User: The target is TyeA from Yersinia pestis: MAYDLSEFMGDIVALVDKRWAGIHDIEHLANAFSLPTPEIKVRFYQDLKRMFRLFPLGVFSDEEQRQNLLQMCQNAIDMAIESEEEELSELD
The starting nanobody is: QVQLQESGGGLVQPGGSLRLSCAASGFTFSDYFMYWVRQAPEKGLEWVSTIFPDGRYTYYKESVKGRFTVSRDNAKNTLYLQMNSLKPEDAAQYYCATLKEDDSGEVLEYRGQGTQVTVSS

Predicted starting complex, target first:
Amino acid sequence: MAYDLSEFMGDIVALVDKRWAGIHDIEHLANAFSLPTPEIKVRFYQDLKRMFRLFPLGVFSDEEQRQNLLQMCQNAIDMAIESEEEELSELD
Amino acid sequence: QVQLQESGGGLVQPGGSLRLSCAASGFTFSDYFMYWVRQAPEKGLEWVSTIFPDGRYTYYKESVKGRFTVSRDNAKNTLYLQMNSLKPEDAAQYYCATLKEDDSGEVLEYRGQGTQVTVSS
Repeated sequence: MAYDLSEFMGDIVALVDKRWAGIHDIEHLANAFSLPTPEIKVRFYQDLKRMFRLFPLGVFSDEEQRQNLLQMCQNAIDMAIESEEEELSELD
Repeated sequence: QVQLQESGGGLVQPGGSLRLSCAASGFTFSDYFMYWVRQAPEKGLEWVSTIFPDGRYTYYKESVKGRFTVSRDNAKNTLYLQMNSLKPEDAAQYYCATLKEDDSGEVLEYRGQGTQVTVSS
């Protein structure tokens, strides 16, 4: 397994404490992990998004914050997929 | 086949204490956030407390902070709620709950049958 989100739960909680996290906050969190390929980055962001989907009521300050974080995870997934497609195309 | 069974409710006087337990089975308990909700007569469900899978982080509704403590024992698949300094407004049916994705990816809430907490002089 390339990463364990539980090892950085303090950093993840600190991210949730922001009212409006941007894509740079999600990328900054990801830099704490060894994510050597776009494929692993896609999986990391998907796992992070899934974790935020399963956070129970009361962890977030409001639903708008939760939706913002889910959207930022999705944006990071989309960017990582684009990088994966570029890398595979270059191997052709 | 998530199974959640609450226990430990009862009658106490204001200022008293109770400890609720929630026995869990049918899923890998240590992988899931657990939470407590409560429902008083003719009221909707009210969130009370949440605990992370490994127990490192806990969250509380403001009105119970300092009086209630959520904890878990992952070796025993059990969730707890220690309730101190109980007030009449804490009287409710208390449920433990979790969120879990089903096979189709839909997030579903699972709750037990609940345990009654009554606070009266």

Reply: All structures and outcomes here are computed predictions, plausible but not verified by measurement.

User: What do the binder replacements p.Phe29Asp, p.Ser30Asn, p.Phe52Leu and p.Leu99Asn do?

Reply: Phe52 rests against target Met9, Val13 and Phe55, and Leu99 against target Leu54; the others lack stable contacts. Predicted affinity is essentially unchanged, so the starting design remains the reference. Leu52 reaches only Met9, while Asn99 hydrogen-bonds to Leu54's backbone. New packing by binder Tyr32 may offset losses elsewhere.

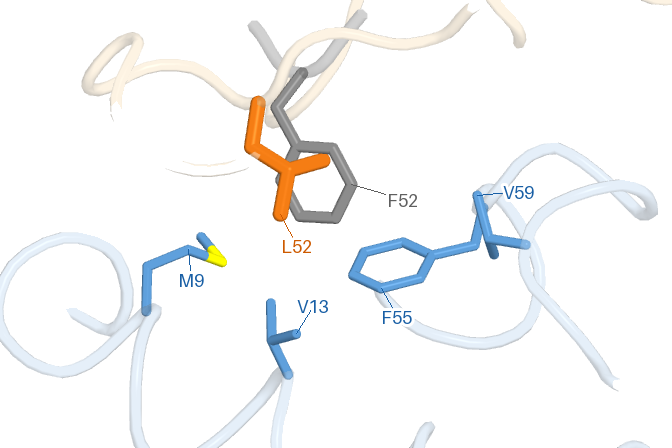
The p.Phe52Leu site, old side chain gray and new orange, with target Met9, Val13, Phe55 and Val59 in blue. In every panel, a dashed line is a polar contact in that particular model; the text follows the consensus of the predictions, so the two can differ.

User: What about p.Phe29Asp, p.Ser30Asn, p.Leu99Asn and p.Asp103Glu?

Reply: Only Leu99 consistently touches the target, at Leu54. This variant is predicted to improve binding slightly and becomes the reference. Asn99 just grazes target Leu54, Phe55 and Pro56, and the others make no lasting contact, leaving the gain unexplained.

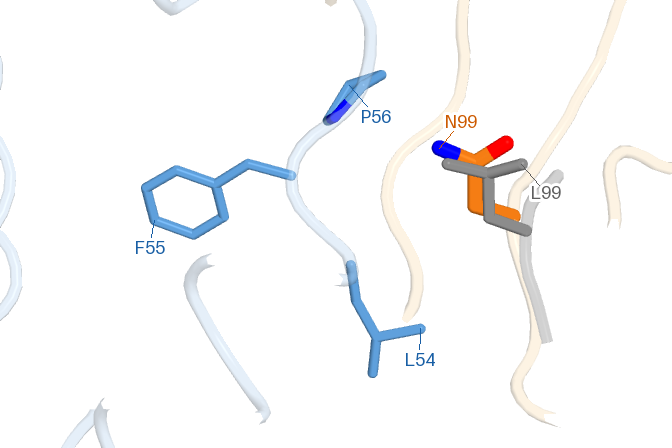
The p.Leu99Asn site with target Leu54, Phe55 and Pro56.

User: And p.Thr50Ser, p.Tyr59Leu, p.Lys100Tyr and p.Glu101Trp?

Reply: Thr50 meets target Pro56, Tyr59 meets target Val59, Lys100 brushes target Leu54, and Glu101 forms salt bridges with target Arg50 and Arg53. Predicted affinity falls sharply, and the reference stays. No reliable binding arrangement emerges. Losing the negative charge facing those arginines is a plausible cause, though any of the replacements could contribute.

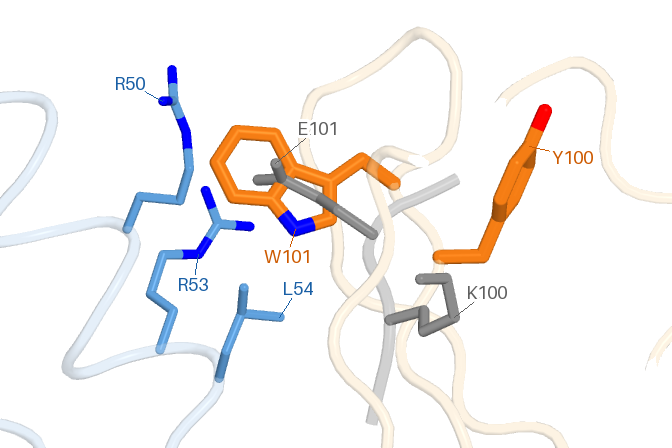
The p.Glu101Trp and p.Lys100Tyr sites with target Arg50, Arg53 and Leu54.

User: How does p.Phe52Leu fare with p.Arg56Ser?

Reply: Phe52 contacts target Met9, Val13, Phe55 and Val59, while Arg56 has no regular partner. The pair is predicted to stabilize the complex and is carried forward. Leu52 lies against Met9 and Ser56 skims target Ser6. Binder Asp31 gains a salt bridge to target Arg50, and binder Trp47 gains packing against target Pro56 and Val59. Smaller side chains may let the binder settle differently, although Leu52 brings no net gain in its earlier combination.

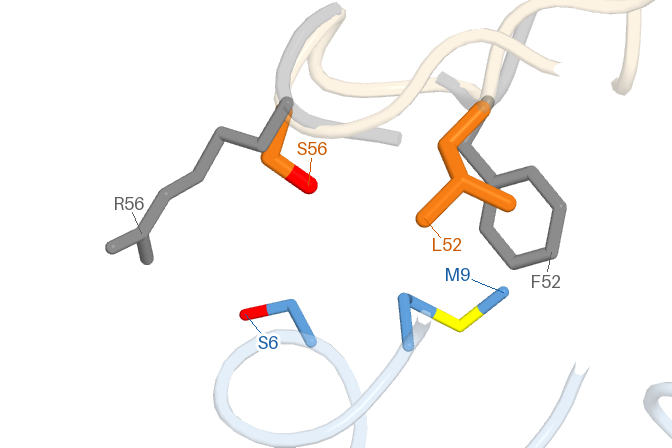
The p.Phe52Leu and p.Arg56Ser sites with target Ser6 and Met9, the old binder overlaid on the new pose.

User: What happens with p.Phe33Ile and p.Glu101Tyr?

Reply: Phe33 sits against target Leu54 and Phe55, and Glu101 pairs with target Arg50 and Arg53. These replacements are predicted to impair binding severely and are dropped. The binder cannot be placed with confidence. Again an aromatic residue displaces Glu101, suggesting that its charge matters, but losing the Phe33 ring may also count.

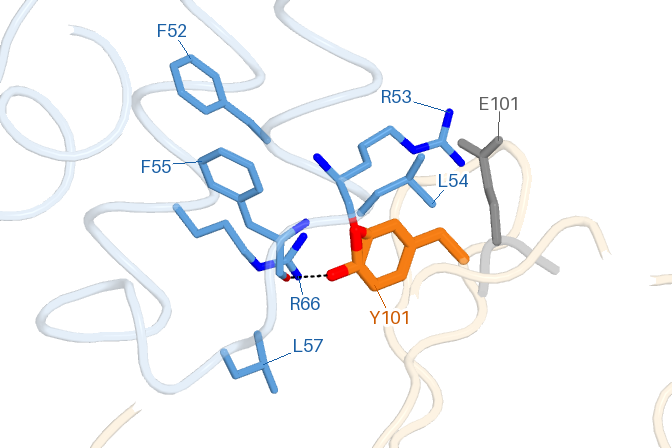
The p.Glu101Tyr site with target residues including Arg53, Leu54 and Phe55, the old binder overlaid on the new pose.

User: And p.Tyr57Met with p.Gly105Arg?

Reply: Tyr57 covers target Met9, Gly10 and Val13, and Gly105's backbone hydrogen-bonds to target Arg53. Predicted affinity falls steeply, so the reference stands. The new contacts are uncertain. Methionine may cover that helix less well than a flat ring, or the added arginine may repel Arg53.

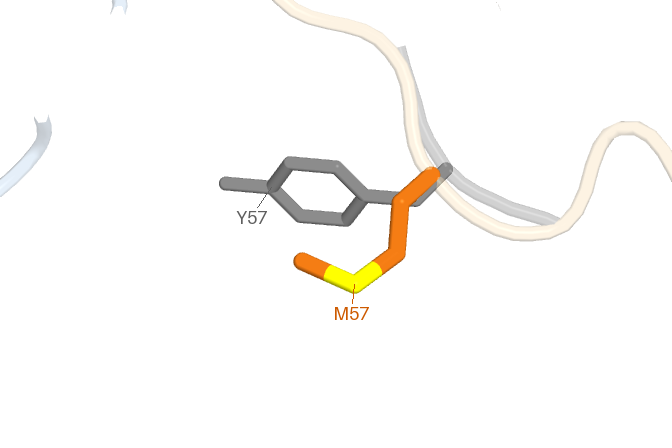
The p.Tyr57Met site, with the old binder superimposed on the new pose.

User: What do p.Asp31Val and p.Pro53Ile do?

Reply: Asp31 forms a salt bridge with target Arg50; binder Pro53 has no persistent contact. The variant is predicted to destabilize the complex and is set aside. Neither new residue engages the target steadily, so the effect seems indirect. Binder Tyr32 gains contacts, but binder Trp47 and Thr50 lose target Pro56, and binder Tyr57 loses target Met9.

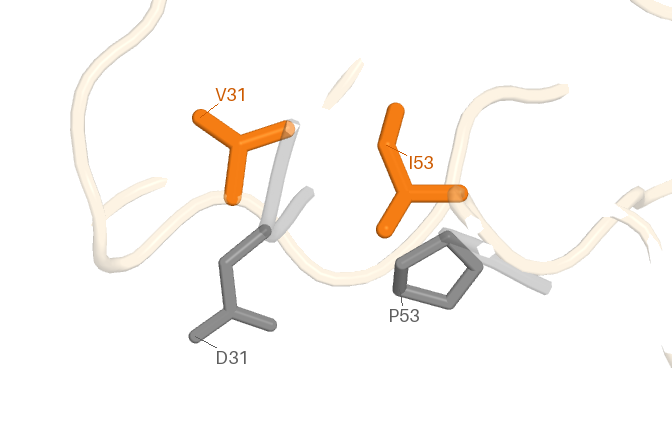
The p.Asp31Val and p.Pro53Ile sites, with the old binder superimposed on the new pose.

User: How about p.Asn30Ser, p.Leu52Phe, p.Tyr57His and p.Asn99Leu?

Reply: Asn30 has no stable partner, Leu52 touches target Met9, Tyr57 spans target Met9, Gly10 and Val13, and Asn99 hydrogen-bonds to target Leu54's backbone. Predicted affinity falls far below the reference, which is retained. No dependable pose is available. Histidine offers less nonpolar surface, and leucine's side chain cannot hydrogen-bond; either might matter.

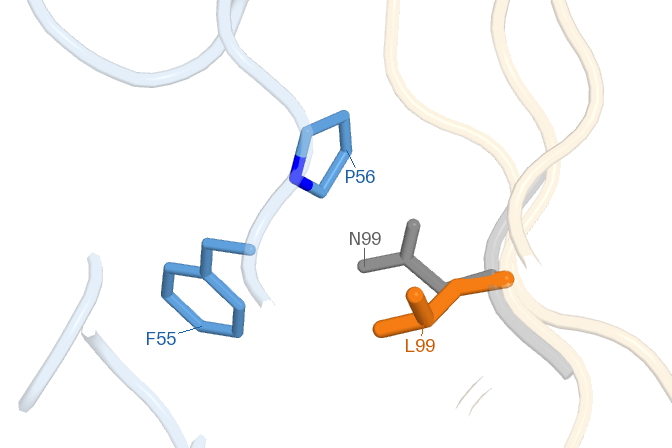
The p.Asn99Leu site with target Phe55 and Pro56, the old binder overlaid on the new pose.

User: And p.Asp31Glu with p.Tyr57Phe?

Reply: Asp31 pairs with target Arg50, and Tyr57 lies over target Met9, Gly10 and Val13. Predicted binding holds about level, leaving the reference in place. Phe57 keeps Met9 and Val13, while Glu31 loses the salt bridge. That bridge and the tyrosine hydroxyl both seem dispensable, though new packing by binder Tyr32 may compensate.

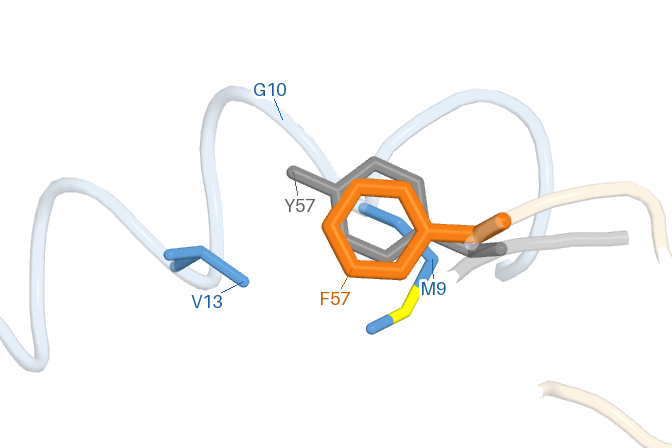
The p.Tyr57Phe site with target Met9, Gly10 and Val13.

User: What about p.Asp31Arg and p.Tyr59Trp?

Reply: Asp31 pairs with target Arg50; Tyr59 contacts target Val13 and Val59 and hydrogen-bonds to target Asp17. Together the replacements are predicted to impair binding, and neither is kept. Trp59 meets target Met9, Val13 and Phe55 but lacks the Asp17 bond, while Arg31 finds no lasting partner. The missing hydrogen bond, or a positive charge near Arg50, could be responsible.

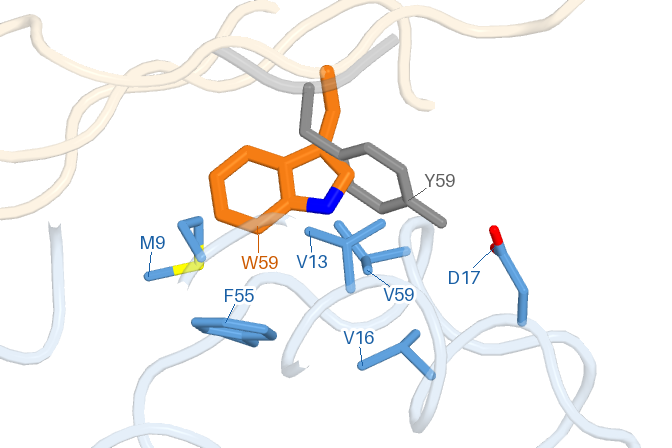
The p.Tyr59Trp site with target residues including Met9, Val13, Asp17 and Phe55.

User: How do p.Asp31Gln and p.Tyr57Pro compare?

Reply: Asp31 again faces target Arg50, and Tyr57 covers target Met9, Gly10 and Val13. This variant is predicted to destabilize the complex greatly and is discarded. Its placement is unresolved. Since the salt bridge seems expendable, proline is the likelier cause: it removes the aromatic ring and constrains the backbone.

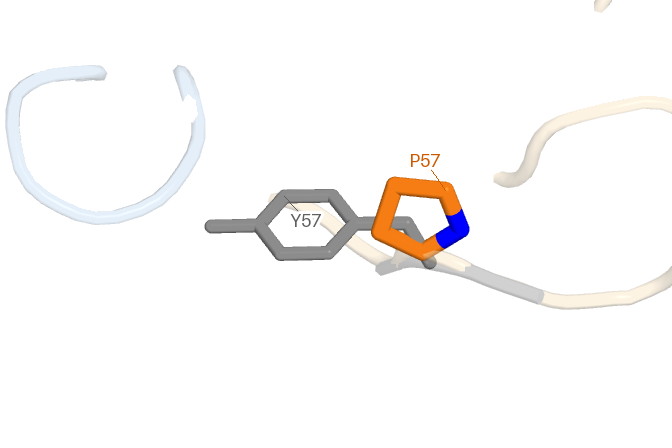
The p.Tyr57Pro site, with the old binder superimposed on the new pose.

User: And p.Phe33Met with p.Lys100Trp?

Reply: Phe33 presses against target Leu54 and Phe55, and Lys100 grazes Leu54. Predicted affinity falls, so the reference holds. Both new residues keep those partners, but binder Asp31 loses target Arg50 and binder Val107 loses target Arg53. Flexible methionine may support the interface less well than a ring, or bulky tryptophan may shift its loop.

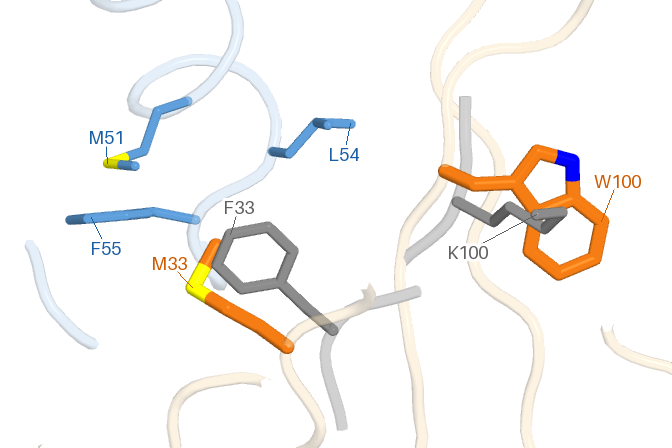
The p.Phe33Met and p.Lys100Trp sites with target Met51, Leu54 and Phe55.

User: What happens with p.Phe33Ala and p.Asn99Leu?

Reply: Phe33 contacts target Leu54 and Phe55, while Asn99 touches Leu54 and bonds to its backbone. The pair is predicted to impair binding heavily and is not adopted. No trustworthy arrangement results. Removing both the ring and the hydrogen-bonding amide probably undermines this patch, though their shares cannot be separated.

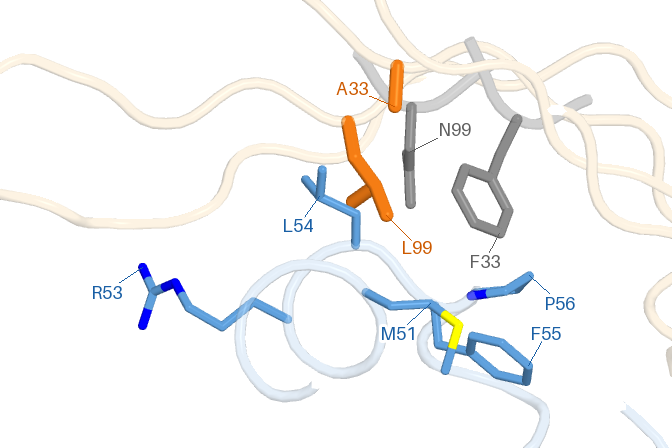
The p.Asn99Leu and p.Phe33Ala sites with target residues including Met51, Leu54, Phe55 and Pro56.

User: How about p.Pro53Ile and p.Glu106Asp?

Reply: Binder Pro53 has no stable contact, and Glu106 only brushes target Arg53. Predicted affinity rises, making this the reference. Ile53 and Asp106 behave much like their predecessors. Elsewhere, binder Asn30's backbone bonds to target Arg50 and binder Tyr32 settles against target Arg50 and Met51, while binder Asp31 loses its salt bridge. A loop adjustment may explain the gain, but Ile53 also appears in a poorer variant, so it cannot take sole credit.

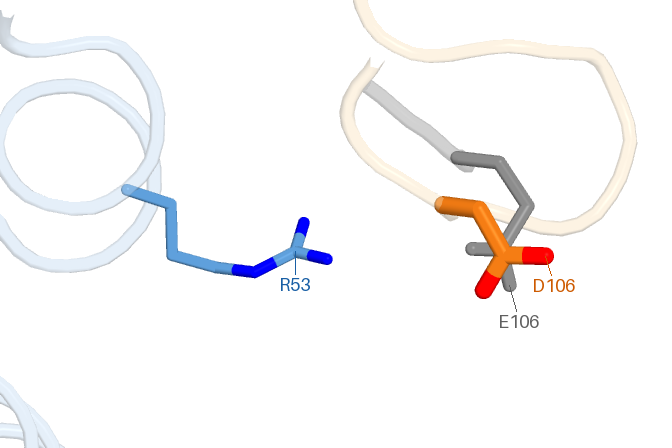
The p.Glu106Asp site with target Arg53.

User: Which design is best overall, and what does this target want?

Reply: The best is the latest reference: QVQLQESGGGLVQPGGSLRLSCAASGFTDNDYFMYWVRQAPEKGLEWVSTILIDGSYTYYKESVKGRFTVSRDNAKNTLYLQMNSLKPEDAAQYYCATNKEDESGDVLEYRGQGTQVTVSS

It carries p.Phe29Asp, p.Ser30Asn, p.Phe52Leu, p.Pro53Ile, p.Arg56Ser, p.Leu99Asn, p.Asp103Glu and p.Glu106Asp. Its predicted binding is far better than the starting design's, with moderate confidence in the interface.

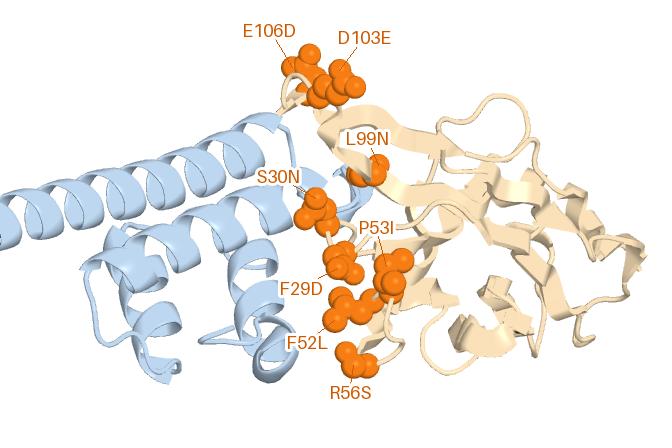
The final complex, target pale blue and binder pale orange, with side chains that differ from the start as orange spheres.

The predictions favor nonpolar packing edged by polar bonds, although grouped replacements leave individual roles inferred. On the binder, they favor aromatic Phe33 against target Leu54 and Phe55, leucine at 52 against target Met9, and tyrosine or phenylalanine at 57 over target Met9 and Val13, supported by binder Tyr32 and Trp47. The favored polar partners are Tyr59 for target Asp17, Asn99 for the target's Leu54 and Phe55 backbone, and acidic Glu101 and the Gly105 backbone for target Arg53. They argue against removing the six-membered rings at binder positions 33 and 57, replacing Tyr59, putting aromatics at 101, or adding positive charge near the target's arginines.